The target is a bacterial N-acetylmuramoyl-L-alanine amidase.

Target sequence: MAVLVIVHCSDSSWGNAAAITKWHLERGFETIAYHYVILNGRLSPFKMHMEYDGHIETGRPLDDDNDFELDEKGAHAFGYNMAVGLCLIGLSGTFSDSQIRALDFETRKLRKQFGEIIVKQHSDVDPKNKPHCAGLTKLQMNTLNKI

Starting minibinder: MTPRERARAAFERNIDLLEAAFLRGDDVDDPLDLVKYMDKELVASLSPEELALFAENFYEFYLDQGYGEEEARRRAEEVVRAIAEEARR

Structure prediction before any mutation:
Amino acid sequence: MAVLVIVHCSDSSWGNAAAITKWHLERGFETIAYHYVILNGRLSPFKMHMEYDGHIETGRPLDDDNDFELDEKGAHAFGYNMAVGLCLIGLSGTFSDSQIRALDFETRKLRKQFGEIIVKQHSDVDPKNKPHCAGLTKLQMNTLNKI
Amino acid sequence: MTPRERARAAFERNIDLLEAAFLRGDDVDDPLDLVKYMDKELVASLSPEELALFAENFYEFYLDQGYGEEEARRRAEEVVRAIAEEARR
């Protein structure tokens, strides 16, 4: 049975794991909902820091009990051992080459760790409520699934 | 210094002020916040040509954030109009 990886966008022009943690706490979450956050280099709304473009930060810890750790209904993870949330900082579909390479790197790492993985974006699992999240192309998604 | 170079320097100075405000914990998230935080004397010193070039820097700023061309232009024009008007007070 495969591990599900769900790719989200932050729907912001800037951010990092700390910012998302703050925003999720403000919305009533107990902590950040994503396990990984892929930065676009904007650590504030105002400046680009190139060395952080494509940087991967950890958020919610992966735990050993194979919990479904999505911020949506468990029905979307039905038939999988666990679900890993991964967030690209950015507006829908606006990700840099560095971010896409980092996403590919992280999914390869997860596949090495867990064996079989299936990569979906948020709109693939919740098209009614999240039709634009994360805004990756079909080609990008096929690449992540090692076709 | 050319007008384009002066406009770029003015842009970079004012963006630095916004990031400094952000880093000290102020509630800032957009260049429109320059109404409160700008280097007022520097903005007031810009000629009409320099103001147009200044606006180009904000346009590029919004494009880099992922806005489309029309929205980036609208936002850049709004920012420059607001801060130029405030700088004259």
């Amino acid at each position: 049975m495969a591990v599900l990886v769900i790719v989200h966008c932050s729907d912001s022009s800037w951010g990092n794991a700390a910012a998302i943690t703050k925003w999720h706490l403000e919305r009533g979450f107990e902590t950040i909902a994503y396990h990984y956050v892929i930065l676009n280099g904007r650590l504030s709304p105002f400046k680009m820091h190139m060395e952080y473009d494509g940087h991967i930060e950890t958020g919610r810890p992966l735990d050993d009990d194979n919990d479904f750790e999505l911020d949506e209904k468990g029905a979307h993870a039905f038939g999988y051992n666990m679900a890993v949330g991964l967030c690209l900082i950015g507006l829908s579909g606006t990700f840099s080459d560095s971010q896409i390479r980092a996403l590919d790197f992280e999914t390869r790492k997860l596949r090495k760790q867990f064996g079989e993985i299936i990569v979906k974006q948020h709109s693939d699992v919740d098209p009614k409520n999240k039709p634009h999240c994360a805004g990756l192309t079909k080609l990008q998604m096929n690449t992540l699934n090692k076709i | 210094m050319t007008p384009r170079e002066r406009a770029r320097a003015a842009f970079e100075r004012n963006i630095d002020l916004l990031e400094a405000a952000f880093l000290r914990g102020d509630d800032v998230d957009d260049p429109l916040d320059l109404v409160k935080y700008m280097d007022k004397e520097l903005v007031a010193s810009l000629s009409p040509e320099e103001l147009a070039l200044f606006a180009e820097n904000f346009y590029e700023f919004y494009l880099d954030q992922g806005y489309g061309e029309e929205e980036a232009r609208r936002r850049a024009e709004e920012v420059v109009r607001a801060i130029a008007e405030e700088a004259r007070r």

All structures and binding outcomes here are computed predictions, with no measurements behind them.

## Trial 1

Are the binder mutations L18->F and Q65->E together beneficial, detrimental or neutral? They are predicted to be very detrimental relative to the parent, the best design so far, which here is the starting sequence.

In the parent, L18 in helix 1 rests against target F46, while Q65 in helix 4 touches target S13 and R42 and hydrogen-bonds to the P45 backbone. The variant cannot be placed reliably on the target. Either added bulk or new charge could be responsible.

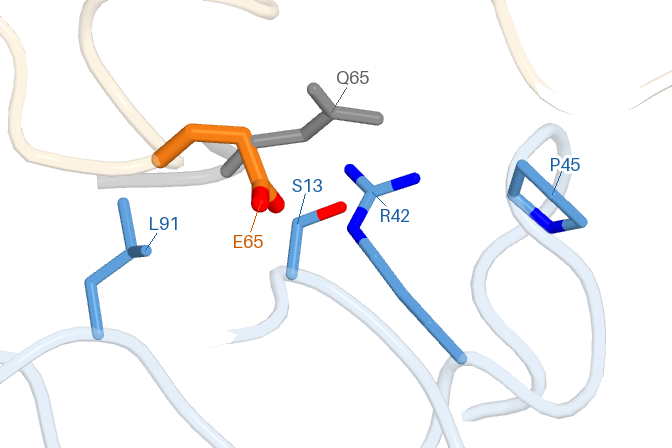
Q65->E is overlaid on the parent's pose, with the old side chain gray, the new one orange, and target S13, R42, P45 and L91 blue. Throughout, dashed lines are the polar contacts of just the one model drawn; the text goes by what most predictions agree on, which may be fewer bonds.

## Trial 2

Does binding survive E19->R intact? No, it is predicted to weaken.

E19 in helix 1 hydrogen-bonds to target S44 and H49 and lies against K47. With arginine, the binding arrangement is uncertain. A long, positive side chain plausibly suits this spot poorly, since it replaces a hydrogen-bond acceptor beside a lysine.

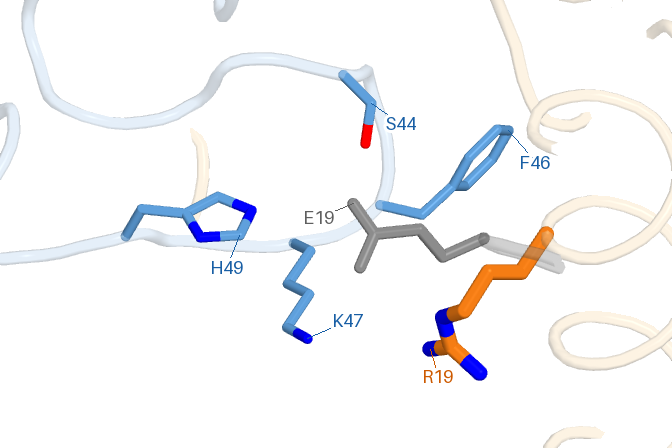
E19->R is shown with target S44, F46, K47 and H49.

## Trial 3

Does binding go down after I15->W? Yes, predicted binding falls.

I15 in helix 1 makes a hydrophobic contact with target F46. No dependable complex emerges with tryptophan, which is also hydrophobic but may be too large for the space.

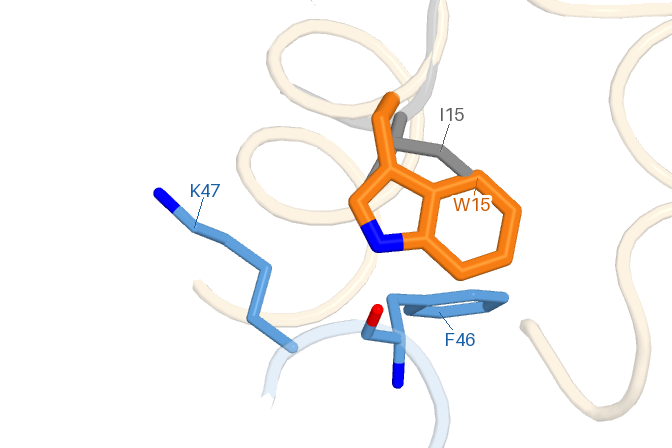
I15->W is overlaid on the parent's pose beside target F46 and K47.

## Trial 4

How does a variant with L18->M and F22->D compare with the parent? It is predicted to underperform by a wide margin.

Binder L18 touches target F46, and F22, a turn along helix 1, lies across target W14, S44, P45 and F46. The variant's contacts are unresolved. Trading a broad ring for a small charged group probably costs packing, though methionine may contribute too.

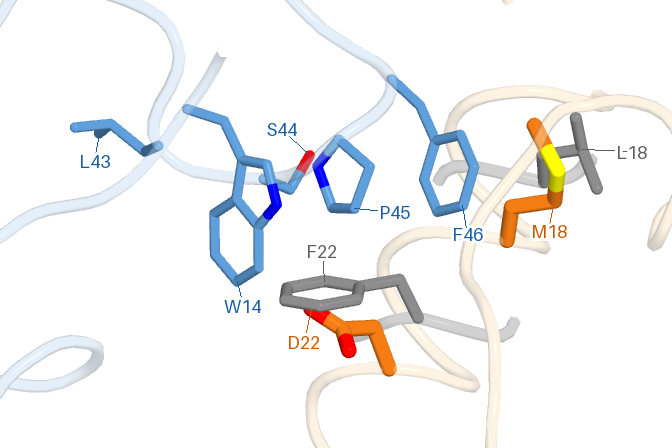
L18->M and F22->D appear with target W14, L43, S44, P45 and F46.

## Trial 5

What does D30->W do to binding? It weakens predicted binding.

D30, in a binder loop, only grazes target F46. A large ring could in principle extend that contact, but the variant has no well-defined placement. The old contact is too faint to explain the loss.

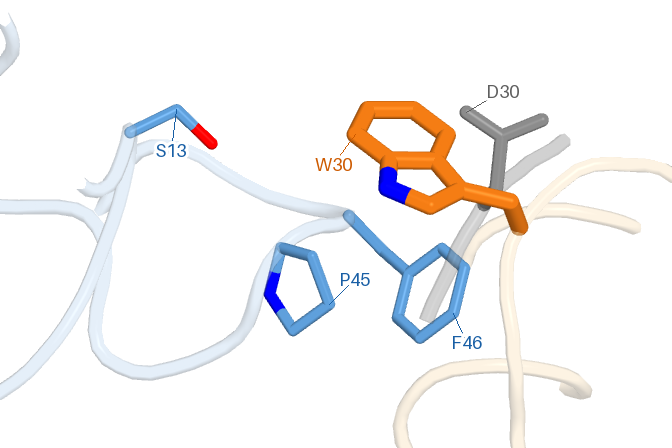
D30->W is shown near target S13, P45 and F46.

## Trial 6

Does the variant with D16->I and Y67->F retain less affinity than the parent? Yes, it is predicted to retain less.

D16 in helix 1 forms a salt bridge with target K47, and the binder's loop residue Y67 brushes target L91. The new arrangement is uncertain. Isoleucine cannot form that bridge, a likely cost, but the loss of the tyrosine hydroxyl is not tested separately.

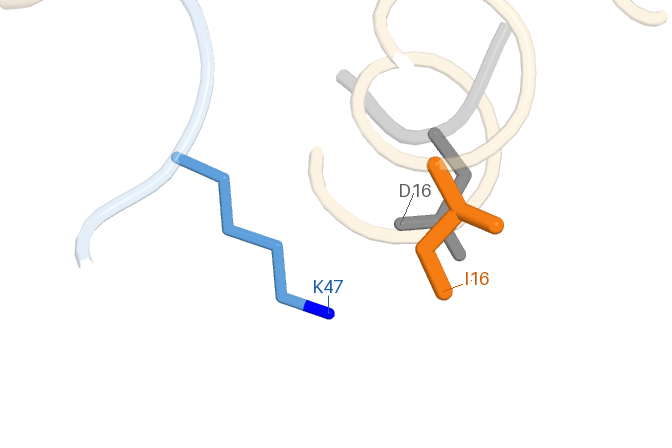
D16->I is shown beside target K47.

## Trial 7

Is E19->R with F22->E beneficial, detrimental or neutral? The pair is predicted to be strongly detrimental.

It replaces both the glutamate that bonds to target S44 and H49 and the ring that reaches target W14, P45 and F46, leaving no trustworthy complex. The drop exceeds that for E19->R alone, suggesting that a charge in place of binder F22 does further harm.

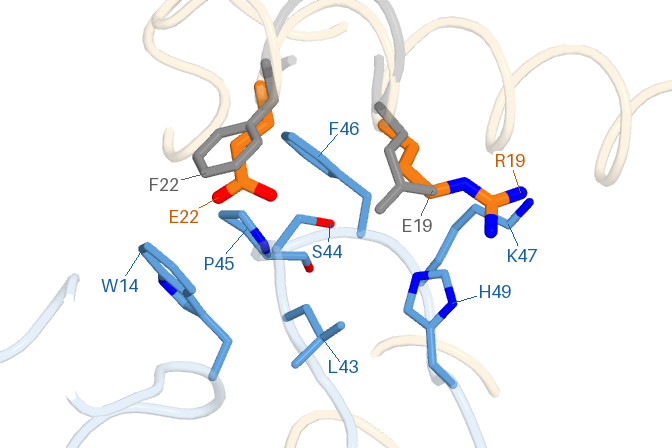
E19->R and F22->E are overlaid on the parent's pose near target W14, S44, F46, K47 and H49.

## Trial 8

Does binding survive D16->Y and L18->Y intact? No, it is expected to weaken sharply.

Binder D16 pairs with target K47, and binder L18 meets target F46. Where the tyrosines would settle is unclear. The first removes a charge, and the second may crowd a nonpolar contact.

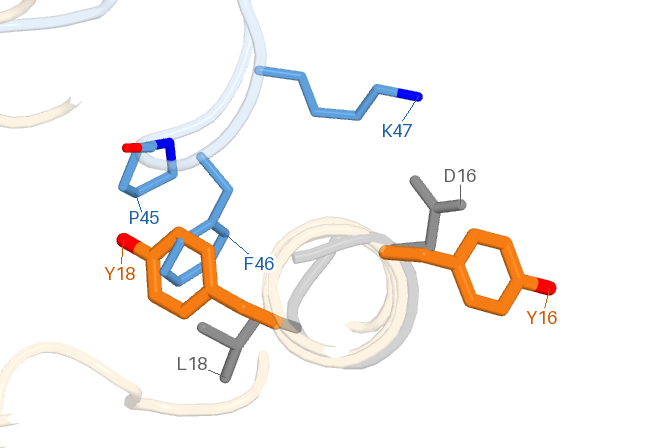
D16->Y and L18->Y are overlaid on the parent's pose near target P45, F46 and K47.

## Trial 9

After E19->D, does binding go down? No, predicted binding goes up, and this variant becomes the parent.

Binder D19 keeps the hydrogen bonds to target S44 and H49 and the contact with K47, though it no longer presses against S44. Aspartate is one carbon shorter, so it may deliver the same charge with less flexibility to lose on binding. No added contact explains the gain.

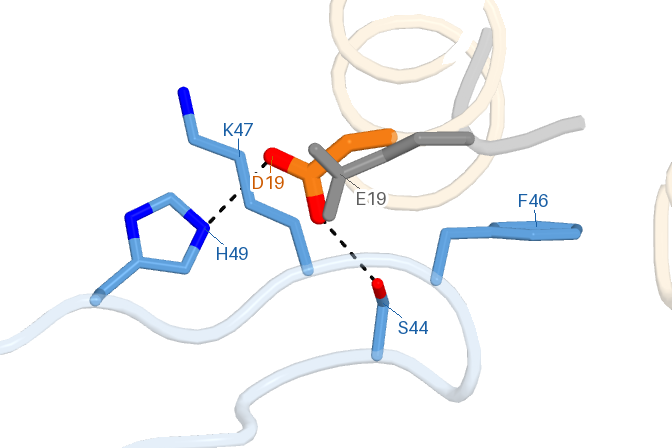
E19->D is shown with target S44, F46, K47 and H49.

## Trial 10

How does a variant with D30->I and P31->I compare with the parent? It is predicted to fall far short.

Binder D30 and P31, where the loop enters helix 2, only skim target F46, and the isoleucines' contacts cannot be assigned. Aspartate and proline often stabilize the start of a helix, so the damage may lie in the binder's own shape.

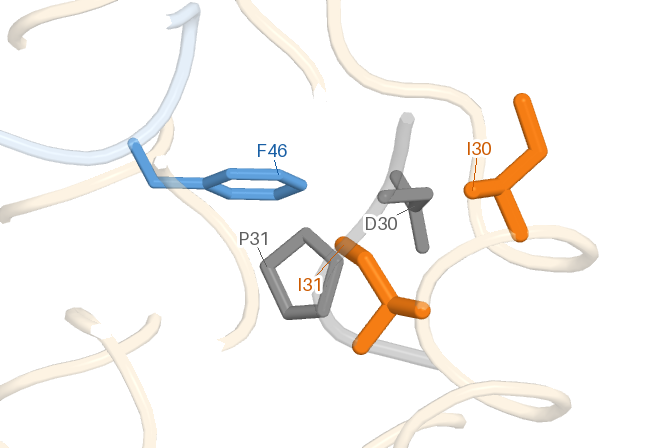
D30->I and P31->I are overlaid on the parent's pose beside target F46.

## Trial 11

What does D30->M do to binding? It weakens modelled binding.

Binder M30 settles against target F46, which aspartate hardly reaches. Binder Q65 also gains a hydrogen bond to target S13 and contact with S13 and R42. These additions do not explain the decline. Perhaps aspartate's support of the loop matters more than extra packing.

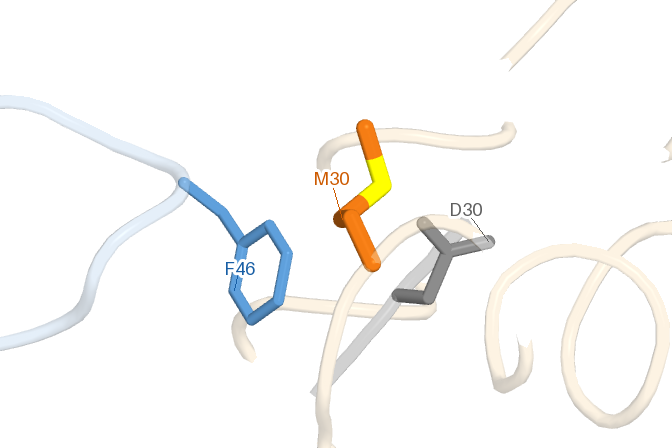
D30->M is shown beside target F46.

## Trial 12

Does the variant with D19->H and D30->Y retain less affinity than the parent? Yes, its predicted affinity is much lower.

Binder D19 hydrogen-bonds to target S44 and H49, while binder D30 sits at the fringe of target F46. The variant finds no clear docking position. Losing a negative charge beside target K47 and disturbing the binder loop are both plausible causes.

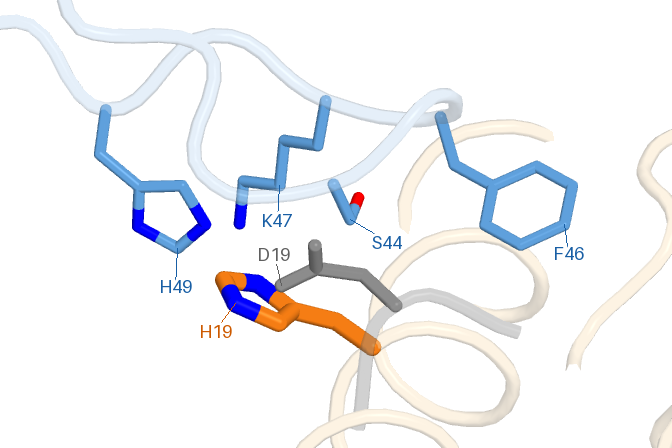
D19->H is overlaid on the parent's pose near target S44, F46, K47 and H49.

## Trial 13

Is D19->W with F61->I beneficial, detrimental or neutral? It is predicted to be highly detrimental.

Tryptophan removes the carboxylate that bonds to target S44 and H49, and isoleucine removes a helix 4 ring that leans on target F46. The resulting interface is uncertain, and the two effects cannot be separated.

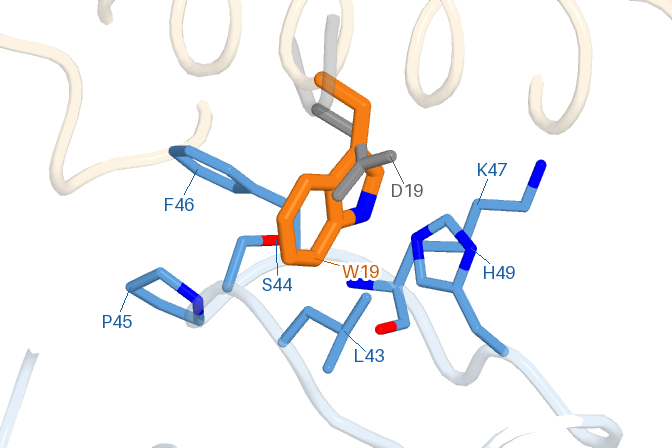
D19->W is overlaid on the parent's pose near target S44, F46, K47 and H49.

## Trial 14

Does binding survive F22->Y and D30->Y intact? No, computed binding weakens greatly.

Binder F22 covers target W14 and S44 through F46, whereas binder D30 scarcely meets the target. No reliable placement emerges. The added hydroxyl at 22 may fit poorly, but other replacements of D30 hurt on their own, so F22->Y cannot be singled out.

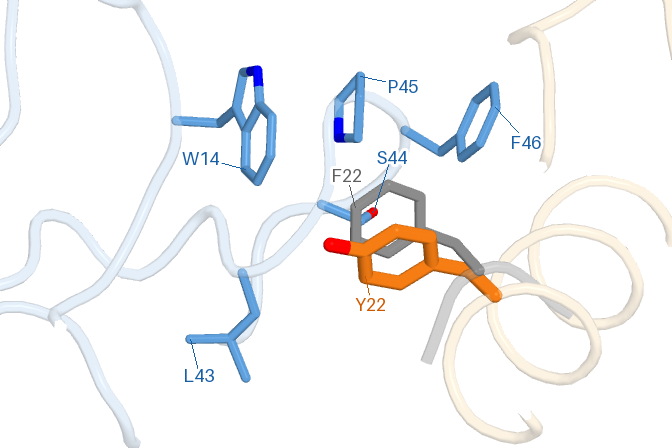
F22->Y is overlaid on the parent's pose near target W14, L43, S44, P45 and F46.

## Trial 15

Does binding go down with L23->S and D64->E? No, it is predicted to rise, and both mutations join E19->D in the parent.

In helix 4, D64 has no lasting target contact, but the longer E64 forms a salt bridge with target R42. In helix 1, S23 gives up leucine's faint contact with target L43 and H49. Elsewhere, binder D29 meets target P45, binder Q65 touches target S13 and bonds to the P45 backbone, and binder D19 loses its bond to target H49. The bridge is a plausible cause, though neither mutation is tested alone.

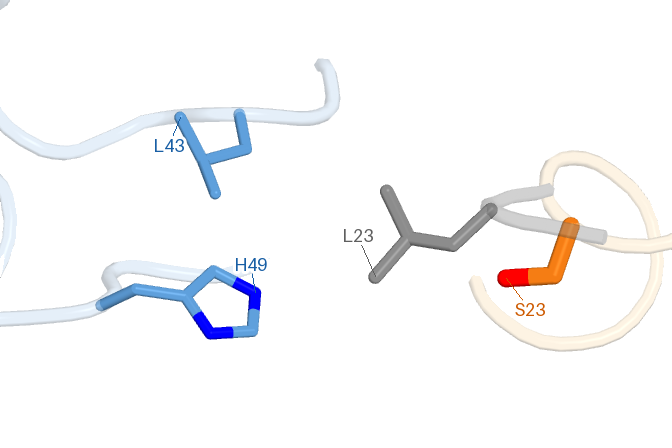
L23->S is shown with target L43 and H49.

## Trial 16

How does a variant with F61->Q and E64->A compare with the parent? It is predicted to perform far worse.

Binder Q61 still touches target F46 and adds hydrogen bonds to the backbone of P45 and F46, while binder I15 gains contact with that target ring. However, A64 loses the bridge to target R42, and binder D29 and Q65 lose their contacts with target P45, as does Q65 with target S13. The new bonds apparently cannot offset the lost ring and charge together.

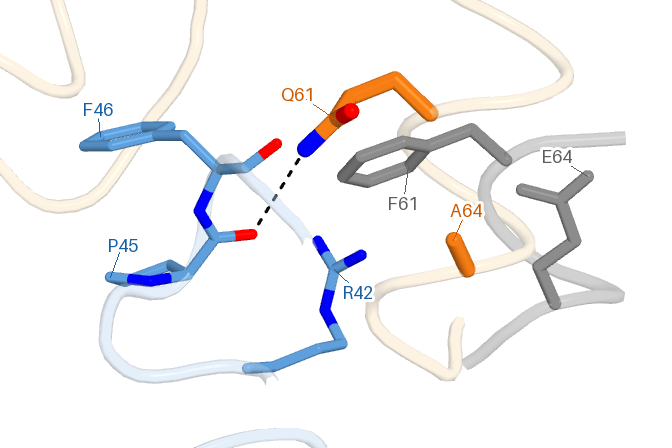
F61->Q and E64->A appear with target R42, P45 and F46.

## What the predictions favor

The best design carries E19->D, L23->S and D64->E. Its interface is modelled with confidence, and it is predicted to bind far better than the start.

Final sequence: MTPRERARAAFERNIDLLDAAFSRGDDVDDPLDLVKYMDKELVASLSPEELALFAENFYEFYLEQGYGEEEARRRAEEVVRAIAEEARR

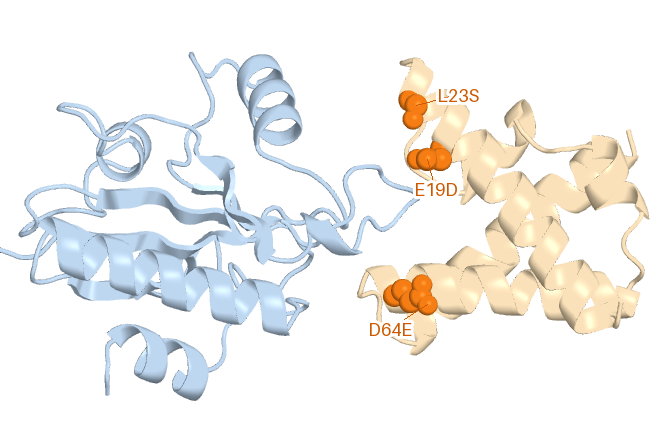
The final complex shows the target in pale blue and the binder in pale orange, with the mutated side chains as orange spheres.

The predictions favor a binder that surrounds the target's loop residue F46 with nonpolar side chains: aliphatic L18 and V28, and aromatic F22 and F61. Around these, they favor acidic D16 for target K47, a short acid at 19 for target S44, a longer one at 64 for target R42, and Q65 for the target's P45 backbone. Most of these preferences rest on contacts and paired mutations rather than isolated tests.

They disfavor tryptophan at binder position 15, arginine at 19, probably a charge at 22, and hydrophobic replacements for D30, even one that adds contacts.